# Mutations in a nanobody designed against a Periweissella DNA-binding protein

The target was a DNA-binding protein from Periweissella, or possibly one domain of it.

Target sequence: MTEQRLADNQFPRLMNKRVLCDYLGVSAPIVDNLIKFDGLNAAAFTPSRNGGKTNTLFIKERVLEWELKVGL

Starting nanobody (VHH), numbered sequentially along the chain: QVQLVESGGGLVQAGGSLKVSCAASGRTSRIGAMAWFRQAPGKEREFVSGINRGGSTEYADSVKGRFTISRDNTKNTVSLQMDSLKPEDTAVYYCAANFLLDRIYRDAKRYHYWGQGTQVTVSS

Predicted structure:
Amino acid sequence: MTEQRLADNQFPRLMNKRVLCDYLGVSAPIVDNLIKFDGLNAAAFTPSRNGGKTNTLFIKERVLEWELKVGL
Amino acid sequence: QVQLVESGGGLVQAGGSLKVSCAASGRTSRIGAMAWFRQAPGKEREFVSGINRGGSTEYADSVKGRFTISRDNTKNTVSLQMDSLKPEDTAVYYCAANFLLDRIYRDAKRYHYWGQGTQVTVSS
């Protein structure tokens, strides 16, 4: 990546929603809309299997793939 | 964060012309489609025109042939040239934009960023 955001490589590979907001540079309501309506949920997983989903995480590589798919 | 600020509104006589502009500031490199909506008193906000990053445009039927949307990606501005204005064009005109998404939506609920609006009044 020859032109990158200054902070891109500083972000972890697994991000909670708060970190994802910072990674994308947008507010939580916008991220919520993108998850709900525009396919960003494909980058998410929830490690808990006890029926209580409390720790949804976003995979940075999958977020990048999503960005390329929906943007330009 | 992205901020949108409209300008250029005012009072104009029917048959006249007016140009409104919208300047985007902040993290503007990730802005996709931009659009103009308008809202008259007592009515719902309605789509006027939209433009994507590549320059493709859409217009509401009521403004086709009279309004022209343009976009300068270097200055991060979108403008709406309004010709042959009618009293029914009187409204607050709002600039809207999306993070990343380049499809032009006619539904106001699909837009992420909004300006505060600029008043356009067309007198008889």
């Amino acid at each position: 990546m020859t032109e990158q955001r200054l902070a891109d490589n500083q972000f972890p590979r697994l991000m909670n929603k708060r970190v994802l907001c910072d990674y994308l540079g947008v507010s939580a309501p916008i991220v919520d809309n993108l998850i709900k309506f525009d396919g960003l949920n494909a980058a998410a997983f929830t490690p808990s299997r006890n029926g209580g989903k409390t720790n949804t995480l976003f995979i940075k590589e999958r977020v990048l793939e999503w960005e390329l798919k929906v943007g330009l | 964060q992205v901020q949108l600020v409209e300008s250029g509104g005012g009072l104009v006589q029917a048959g006249g012309s007016l140009k409104v502009s919208c300047a985007a500031s902040g993290r503007t490199s990730r802005i996709g489609a931009m659009a103009w909506f308008r809202q008259a008193p007592g009515k719902e906000r309605e789509f006027v025109s939209g433009i994507n990053r590549g320059g493709s445009t859409e217009y509401a039927d009521s403004v086709k042939g009279r309004f022209t949307i343009s976009r300068d990606n270097t200055k991060n501005t979108v403008s709406l040239q309004m010709d042959s204005l009618k009293p029914e064009d009187t409204a607050v005109y709002y600039c809207a934009a999306n993070f990343l998404l380049d499809r032009i939506y006619r539904d106001a609920k699909r837009y992420h960023y909004w300006g505060q609006g600029t008043q356009v009044t067309v007198s008889s």

All structures and outcomes described here were predicted by computation, and none was measured experimentally.

## Step 1: R53->W and L100->Q

The binder mutations R53->W in CDR2 and L100->Q in CDR3 were together predicted to be strongly deleterious. In the starting design, R53 had rested on target L72, and L100 on the helical target residues W66 and E67. The variant could not be placed reliably on the target. Either the bulky indole or the polar amide might have disturbed the fit, and the starting design remained the running best.

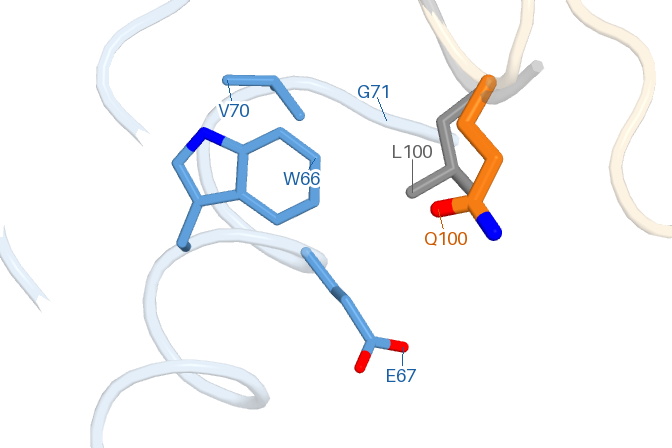
L100->Q near target W66, E67, V70 and G71, laid onto the earlier design's pose, with the old side chain in gray, the new one in orange and target residues in blue. Each close-up shows one of several predicted models, with close polar atoms joined by dashes; only those that persist from model to model count as bonds in the text.

## Step 2: L100->R

With L100->R alone, the design underperformed the running best by a wide margin in silico. Arginine could in principle pair with target E67, but no dependable binding mode emerged. A long, charged side chain was probably a poor substitute for compact leucine against the ring of target W66.

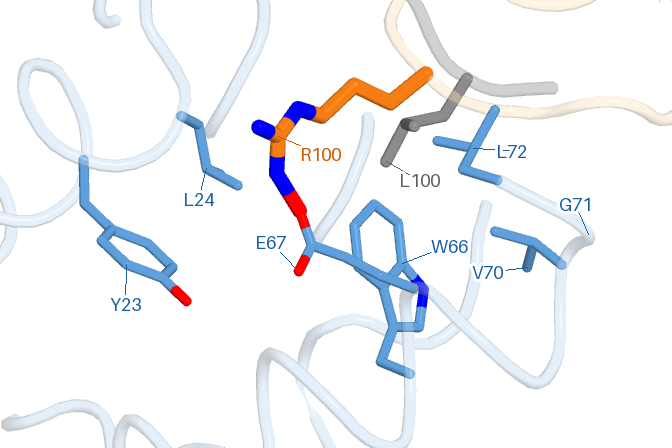
L100->R with target W66, E67, V70 and neighbouring residues.

## Step 3: L100->P

L100->P made the modelled interaction much weaker and left the binder's placement uncertain. Proline is nonpolar, but it restricts the backbone and has less reach than leucine. It may have distorted CDR3 or fallen short of target W66 and E67.

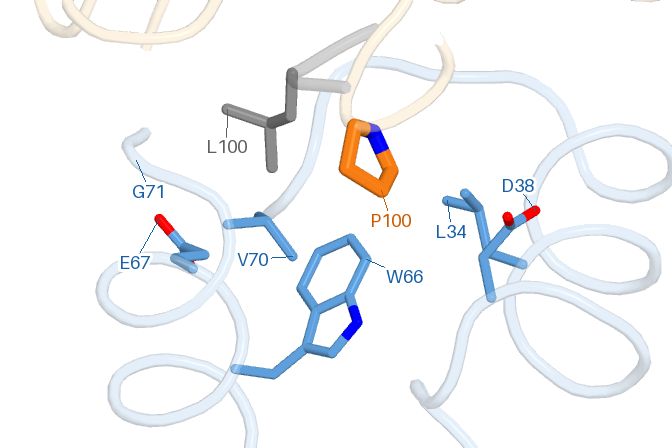
L100->P with target W66, E67, V70 and neighbouring residues.

## Step 4: L100->Q and Y105->V

Combining L100->Q with a second CDR3 mutation, Y105->V, was predicted to be probably deleterious. Binder Y105 had only grazed target D38, whereas L100 had sat against W66 and E67. The variant had no well-defined pose to explain why this result was less clear-cut than that of step 1, and neither mutation was kept.

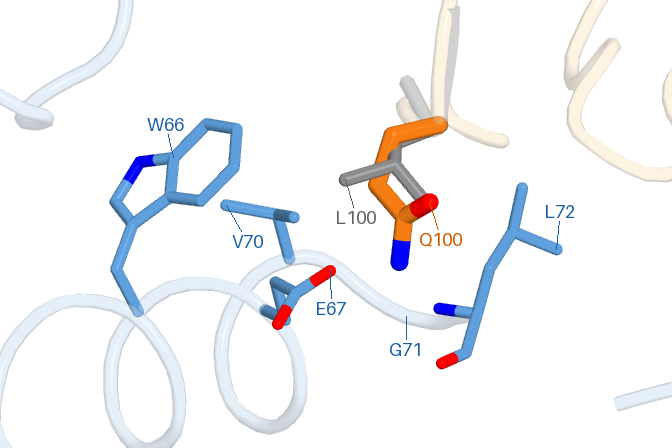
L100->Q with target W66, E67, V70, G71 and L72.

## Step 5: L101->N

L101->N in CDR3 was predicted to be highly deleterious. The binder's leucine had lain against L34, D38 and V70, all in target helices, and with asparagine the complex could not be modelled with confidence. Burying an amide beside the hydrocarbon side chains of L34 and V70 would probably cost hydrogen bonds to water with little in return.

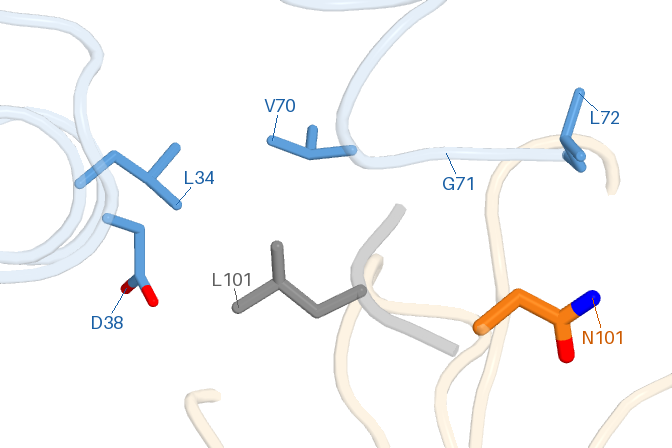
L101->N near target L34, D38 and V70, laid onto the earlier design's pose.

## Step 6: R110->K

The CDR3 mutation R110->K greatly underperformed in silico. Binder R110 had formed a salt bridge with target D38, and the lysine variant yielded no reliable pose. Lysine keeps the charge but lacks the broad, hydrogen-bonding guanidinium group, which may have mattered while this design held D38 through that bridge.

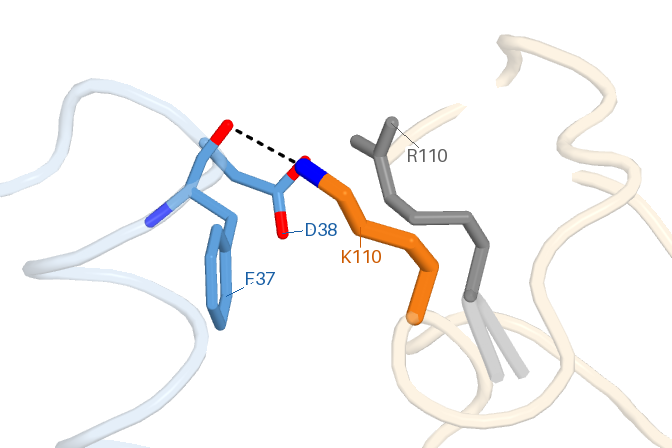
R110->K with target F37 and D38.

## Step 7: R53->Q and H112->Q

The modelled interaction became far weaker when R53->Q was paired with H112->Q in CDR3. Binder R53 had contacted target L72, and the H112 ring had lain on target I30 and L34. Glutamine may have covered these nonpolar residues less well, but the variant's position was unresolved and the two effects could not be separated. The starting design was still the running best.

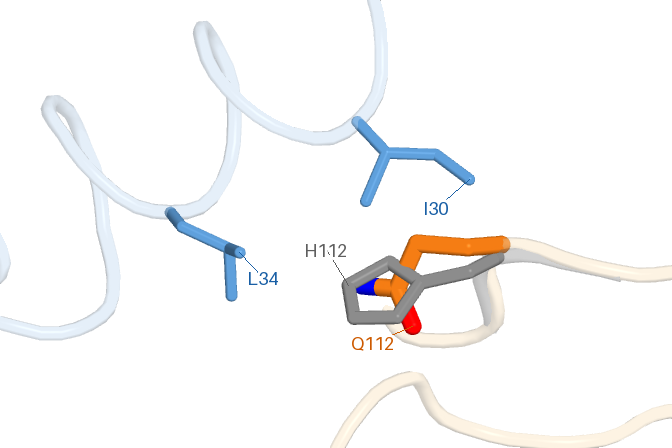
H112->Q near target I30 and L34, laid onto the earlier design's pose.

## Step 8: L101->I

With L101->I, the design far outperformed the running best in silico and replaced it. Isoleucine touched the same target residues as leucine had: L34, D38 and V70. Elsewhere, binder Y105 gained a hydrogen bond to target D38, binder H112 gained one to target N33, and binder K109 made a backbone hydrogen bond with N33. Binder R27 also lost its close approach to the like-charged target R5.

Isoleucine matches leucine in size but branches nearer the backbone. That shape may have seated CDR3 better and brought the surrounding polar groups into register.

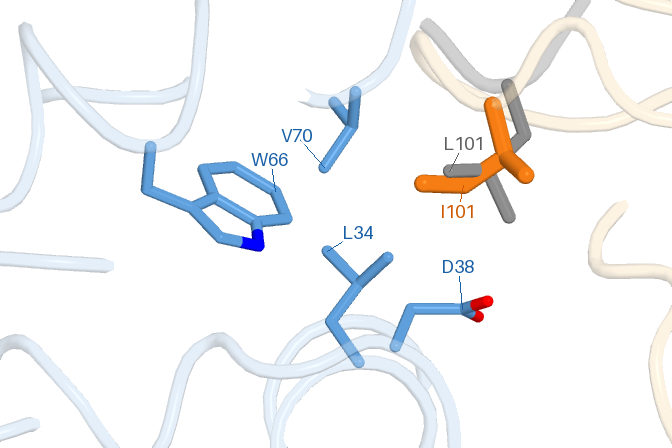
L101->I with target L34, D38, W66 and V70.

## Step 9: L100->G

On the new running best, L100->G was predicted to be severely deleterious. Glycine removed the side chain that had met target W66 and E67, and no trustworthy pose was found. Lost nonpolar contact and a more flexible loop were both plausible causes.

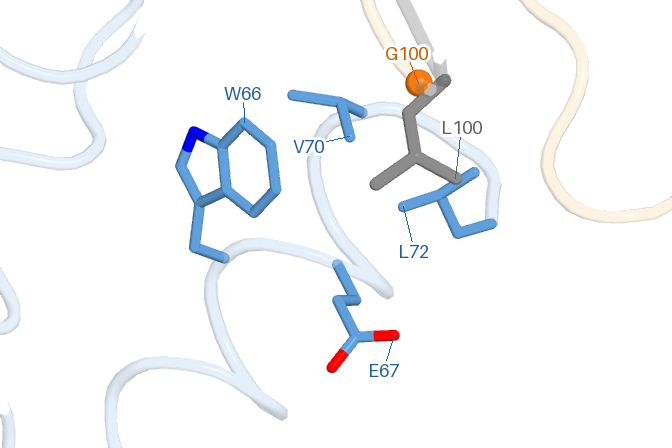
L100->G with target W66, E67, V70 and L72.

## Step 10: Y113->L

Y113->L, at the end of CDR3, weakened the modelled interaction sharply. The binder's tyrosine had rested on target I30, whereas the leucine variant could not be positioned with any certainty. Since leucine is also hydrophobic, the result suggested a role for the flat ring, either in covering I30 or in supporting the loop.

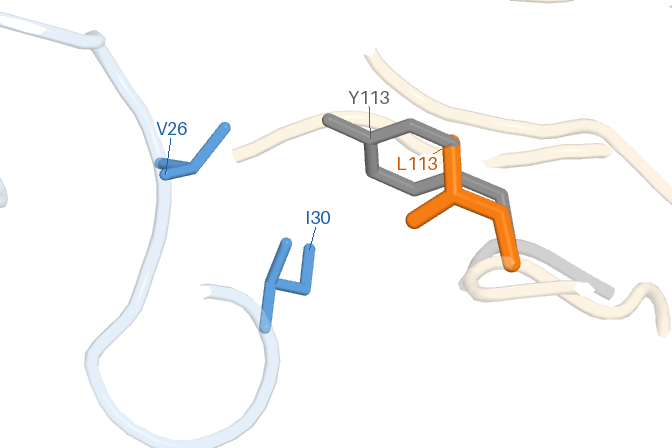
Y113->L with target V26 and I30.

## Step 11: D102->N and K109->E

The CDR3 mutations D102->N and K109->E were jointly predicted to be beneficial, and both entered the running best. Binder D102 had made only marginal contact with target V70. N102 formed a backbone-to-backbone hydrogen bond with V70, lay against G71 and L72, and hydrogen-bonded to the L72 backbone. Binder E109 retained the backbone hydrogen bond with target N33 and added contact with F37. In CDR1, binder R30 gained a hydrogen bond to the backbone of target L24.

A neutral amide can donate hydrogen bonds and may have approached the end of the target chain more easily than a carboxylate. Glutamate may likewise have suited the neighbourhood of target K36 better than lysine. Neither mutation was tested alone, so the gain belonged to the pair.

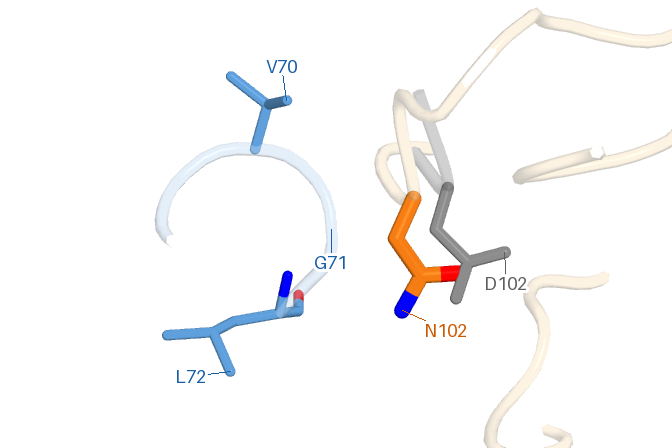
D102->N with target V70, G71 and L72.

## Step 12: I101->M and R110->H

A variant carrying I101->M and R110->H underperformed heavily in silico. In the running best, binder I101 sat against target L34, D38 and V70, while R110 now leaned on target F37. No convincing complex was obtained after the change. Flexible, unbranched methionine may have fitted less snugly, or histidine may have been too short.

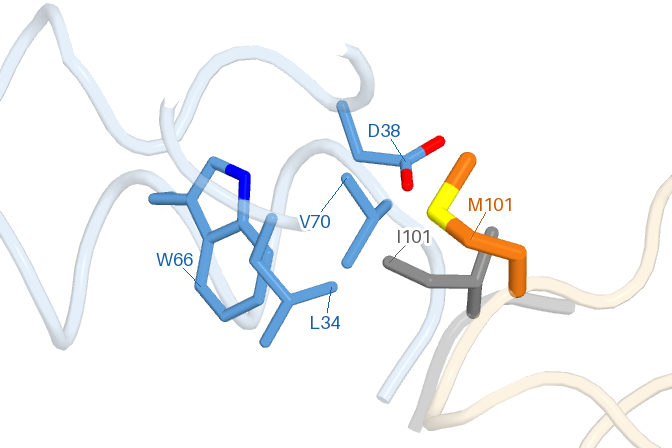
I101->M with target L34, D38, W66 and V70.

## Step 13: L100->F and R110->P

L100->F together with R110->P was predicted to be strongly deleterious, and the binder shifted on the target. F100 kept contact with target E67 but not W66, while P110 still touched target F37. Binder R30 and R53 lost their hydrogen bonds to the backbones of target L24 and G71, respectively, and binder F99 came away from L24. Either the larger ring or proline's backbone constraint could have caused the displacement.

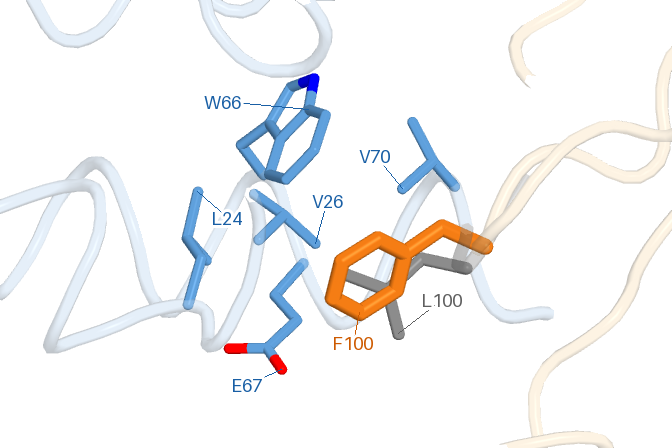
L100->F with target L24, V26, W66, E67 and V70.

## Step 14: N98->L

N98->L, near the base of CDR3, strengthened the modelled interaction and was carried into the running best. Neither residue made a persistent contact with the target, so the contacts did not explain the gain. Leucine may have acted indirectly by steadying the loop just ahead of binder F99, L100 and I101.

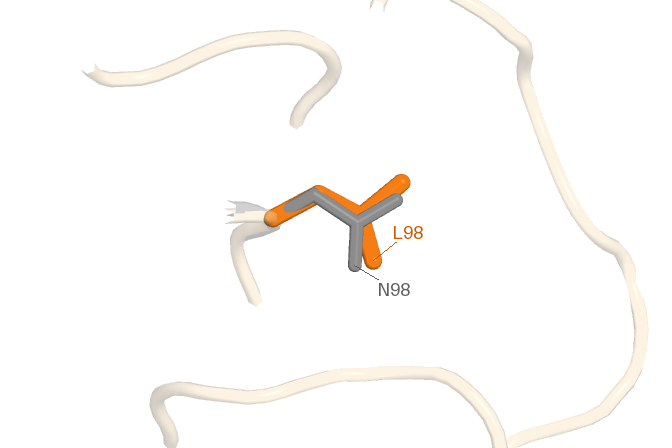
N98->L, with no target residue close enough to be drawn.

## Step 15: F99->N and I101->V

The CDR3 pair F99->N and I101->V fell far short of the running best in silico. Binder F99 had spanned target L24, V26 and L34, but N99 reached only V26. V101 retained target D38 and V70 but lost L34. Binder L100 exchanged its contact with target E67 for one with L24, and binder R53 lost its hydrogen bond to the G71 backbone. Both smaller side chains had withdrawn from L34, which suggested that leaving this hydrophobic patch uncovered was costly.

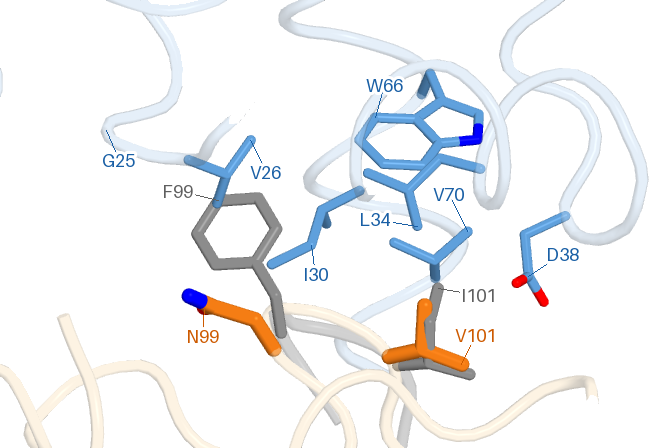
F99->N and I101->V with target V26, L34, D38, V70 and neighbouring residues.

## Step 16: L100->G

L100->G, now applied to the design from step 14, made the modelled interaction much weaker. Glycine lost target W66 and E67 and merely brushed V70 and L72. Binder R30 and F99 picked up contacts with L72, but binder N102 lost its backbone hydrogen bond with V70 and its contacts with G71 and L72. L100 therefore appeared to help position its neighbours as well as to cover the target itself.

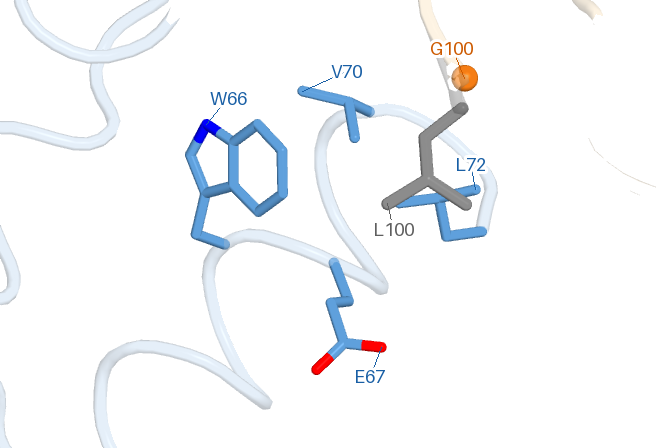
L100->G with target W66, E67, V70 and L72.

## Step 17: N102->L

N102->L was predicted to be deleterious. Leucine preserved the backbone hydrogen bond with target V70 and the contacts with G71 and L72, but binder R53 no longer hydrogen-bonded to the G71 backbone. With the local packing intact, the loss suggested that a neutral polar side chain suited this stretch of target backbone better than a hydrophobic one.

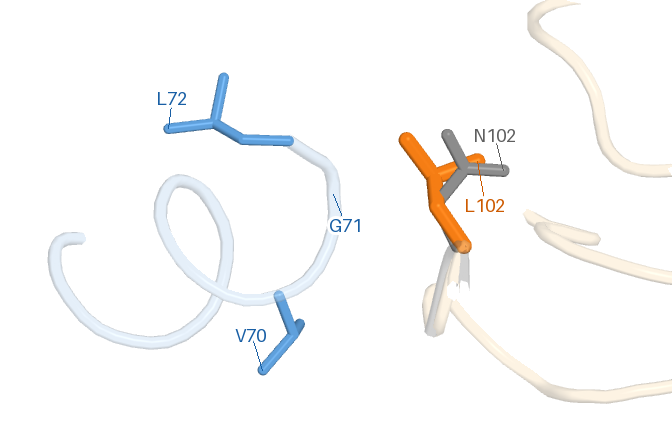
N102->L with target V70, G71 and L72.

## Step 18: L100->R and I101->L

With L100->R and the reversion I101->L, the design underperformed the running best in silico. R100 touched target E67 and formed a salt bridge with it, but gave up W66. L101 kept the contacts with target L34, D38 and V70. Binder R110 regained its salt bridge with D38, while binder N102 lost contact with L72. The added charge pairs apparently did not make up for poorer packing, in line with the separate results of steps 2 and 8.

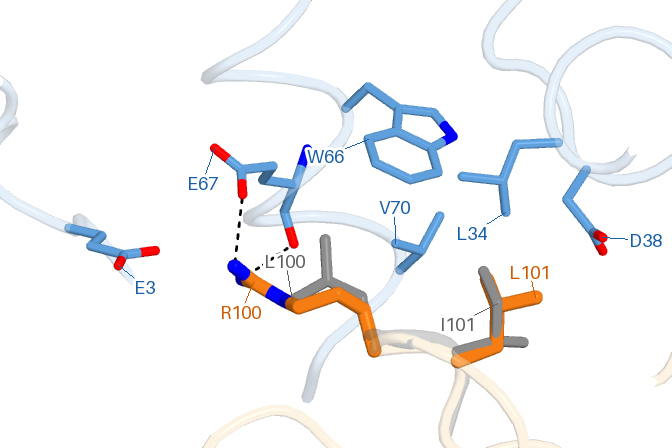
L100->R and I101->L with target L34, D38, W66, E67 and V70.

## Step 19: G26->D and R110->K

G26->D in CDR1, combined with R110->K, was predicted to be neutral, and the running best was unchanged. Binder position 26 had no lasting target contact before or after, and K110 rested on target F37 as R110 had. The contrast with step 6 suggested that lysine was tolerated once position 110 no longer bridged to D38, although a compensating effect of G26->D could not be excluded.

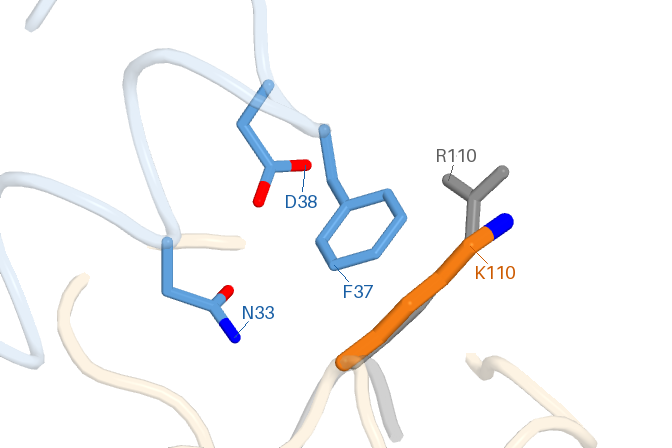
R110->K with target N33, F37 and D38.

## The final design and the target's preferences

The best design overall came from step 14 and carried N98->L, L101->I, D102->N and K109->E. It far outperformed the starting nanobody in silico, and its interface was predicted with confidence.

Final sequence: QVQLVESGGGLVQAGGSLKVSCAASGRTSRIGAMAWFRQAPGKEREFVSGINRGGSTEYADSVKGRFTISRDNTKNTVSLQMDSLKPEDTAVYYCAALFLINRIYRDAERYHYWGQGTQVTVSS

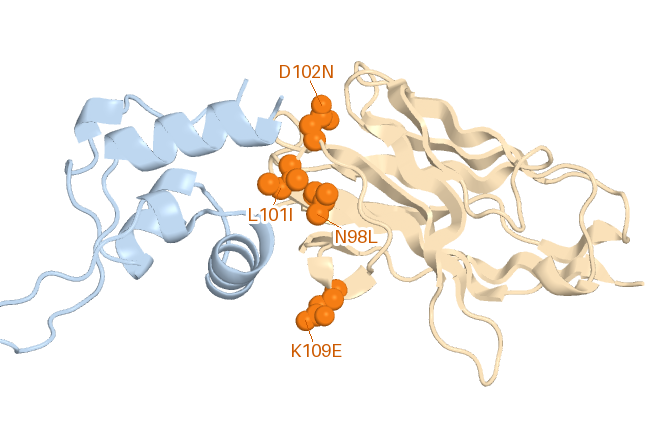
The final complex, with the target in pale blue, the binder in pale orange and the side chains that differ from the start as orange spheres.

The predictions favored a closely fitted hydrophobic core in CDR3: binder F99 over target L24, V26 and L34, L100 against W66 and E67, and I101 against L34, D38 and V70. No replacement improved on leucine at position 100, and isoleucine was preferred to leucine at 101. The rings of binder H112 and Y113 extended the coverage to target I30, while L98 helped without steady target contact.

Around this core, the favored design placed polar groups at the margins. The neutral amide N102 lay along target V70 to L72, Y105 hydrogen-bonded to D38, and H112 hydrogen-bonded to N33. The acidic E109 touched target F37 and, in the final model, formed a salt bridge with K36, while position 110 accepted a long basic side chain on F37. Outside CDR3, binder R27, R30 and R53 hydrogen-bonded to the target backbone at G25, L24 and G71, respectively. R30 also paired with target E67, though it remained near the like-charged R5.

The predictions argued against shrinking the side chains at binder positions 99 to 101 or making them polar, placing glycine or proline at 100, and using leucine at 102 or 113. They also disfavored trading close nonpolar packing for additional salt bridges.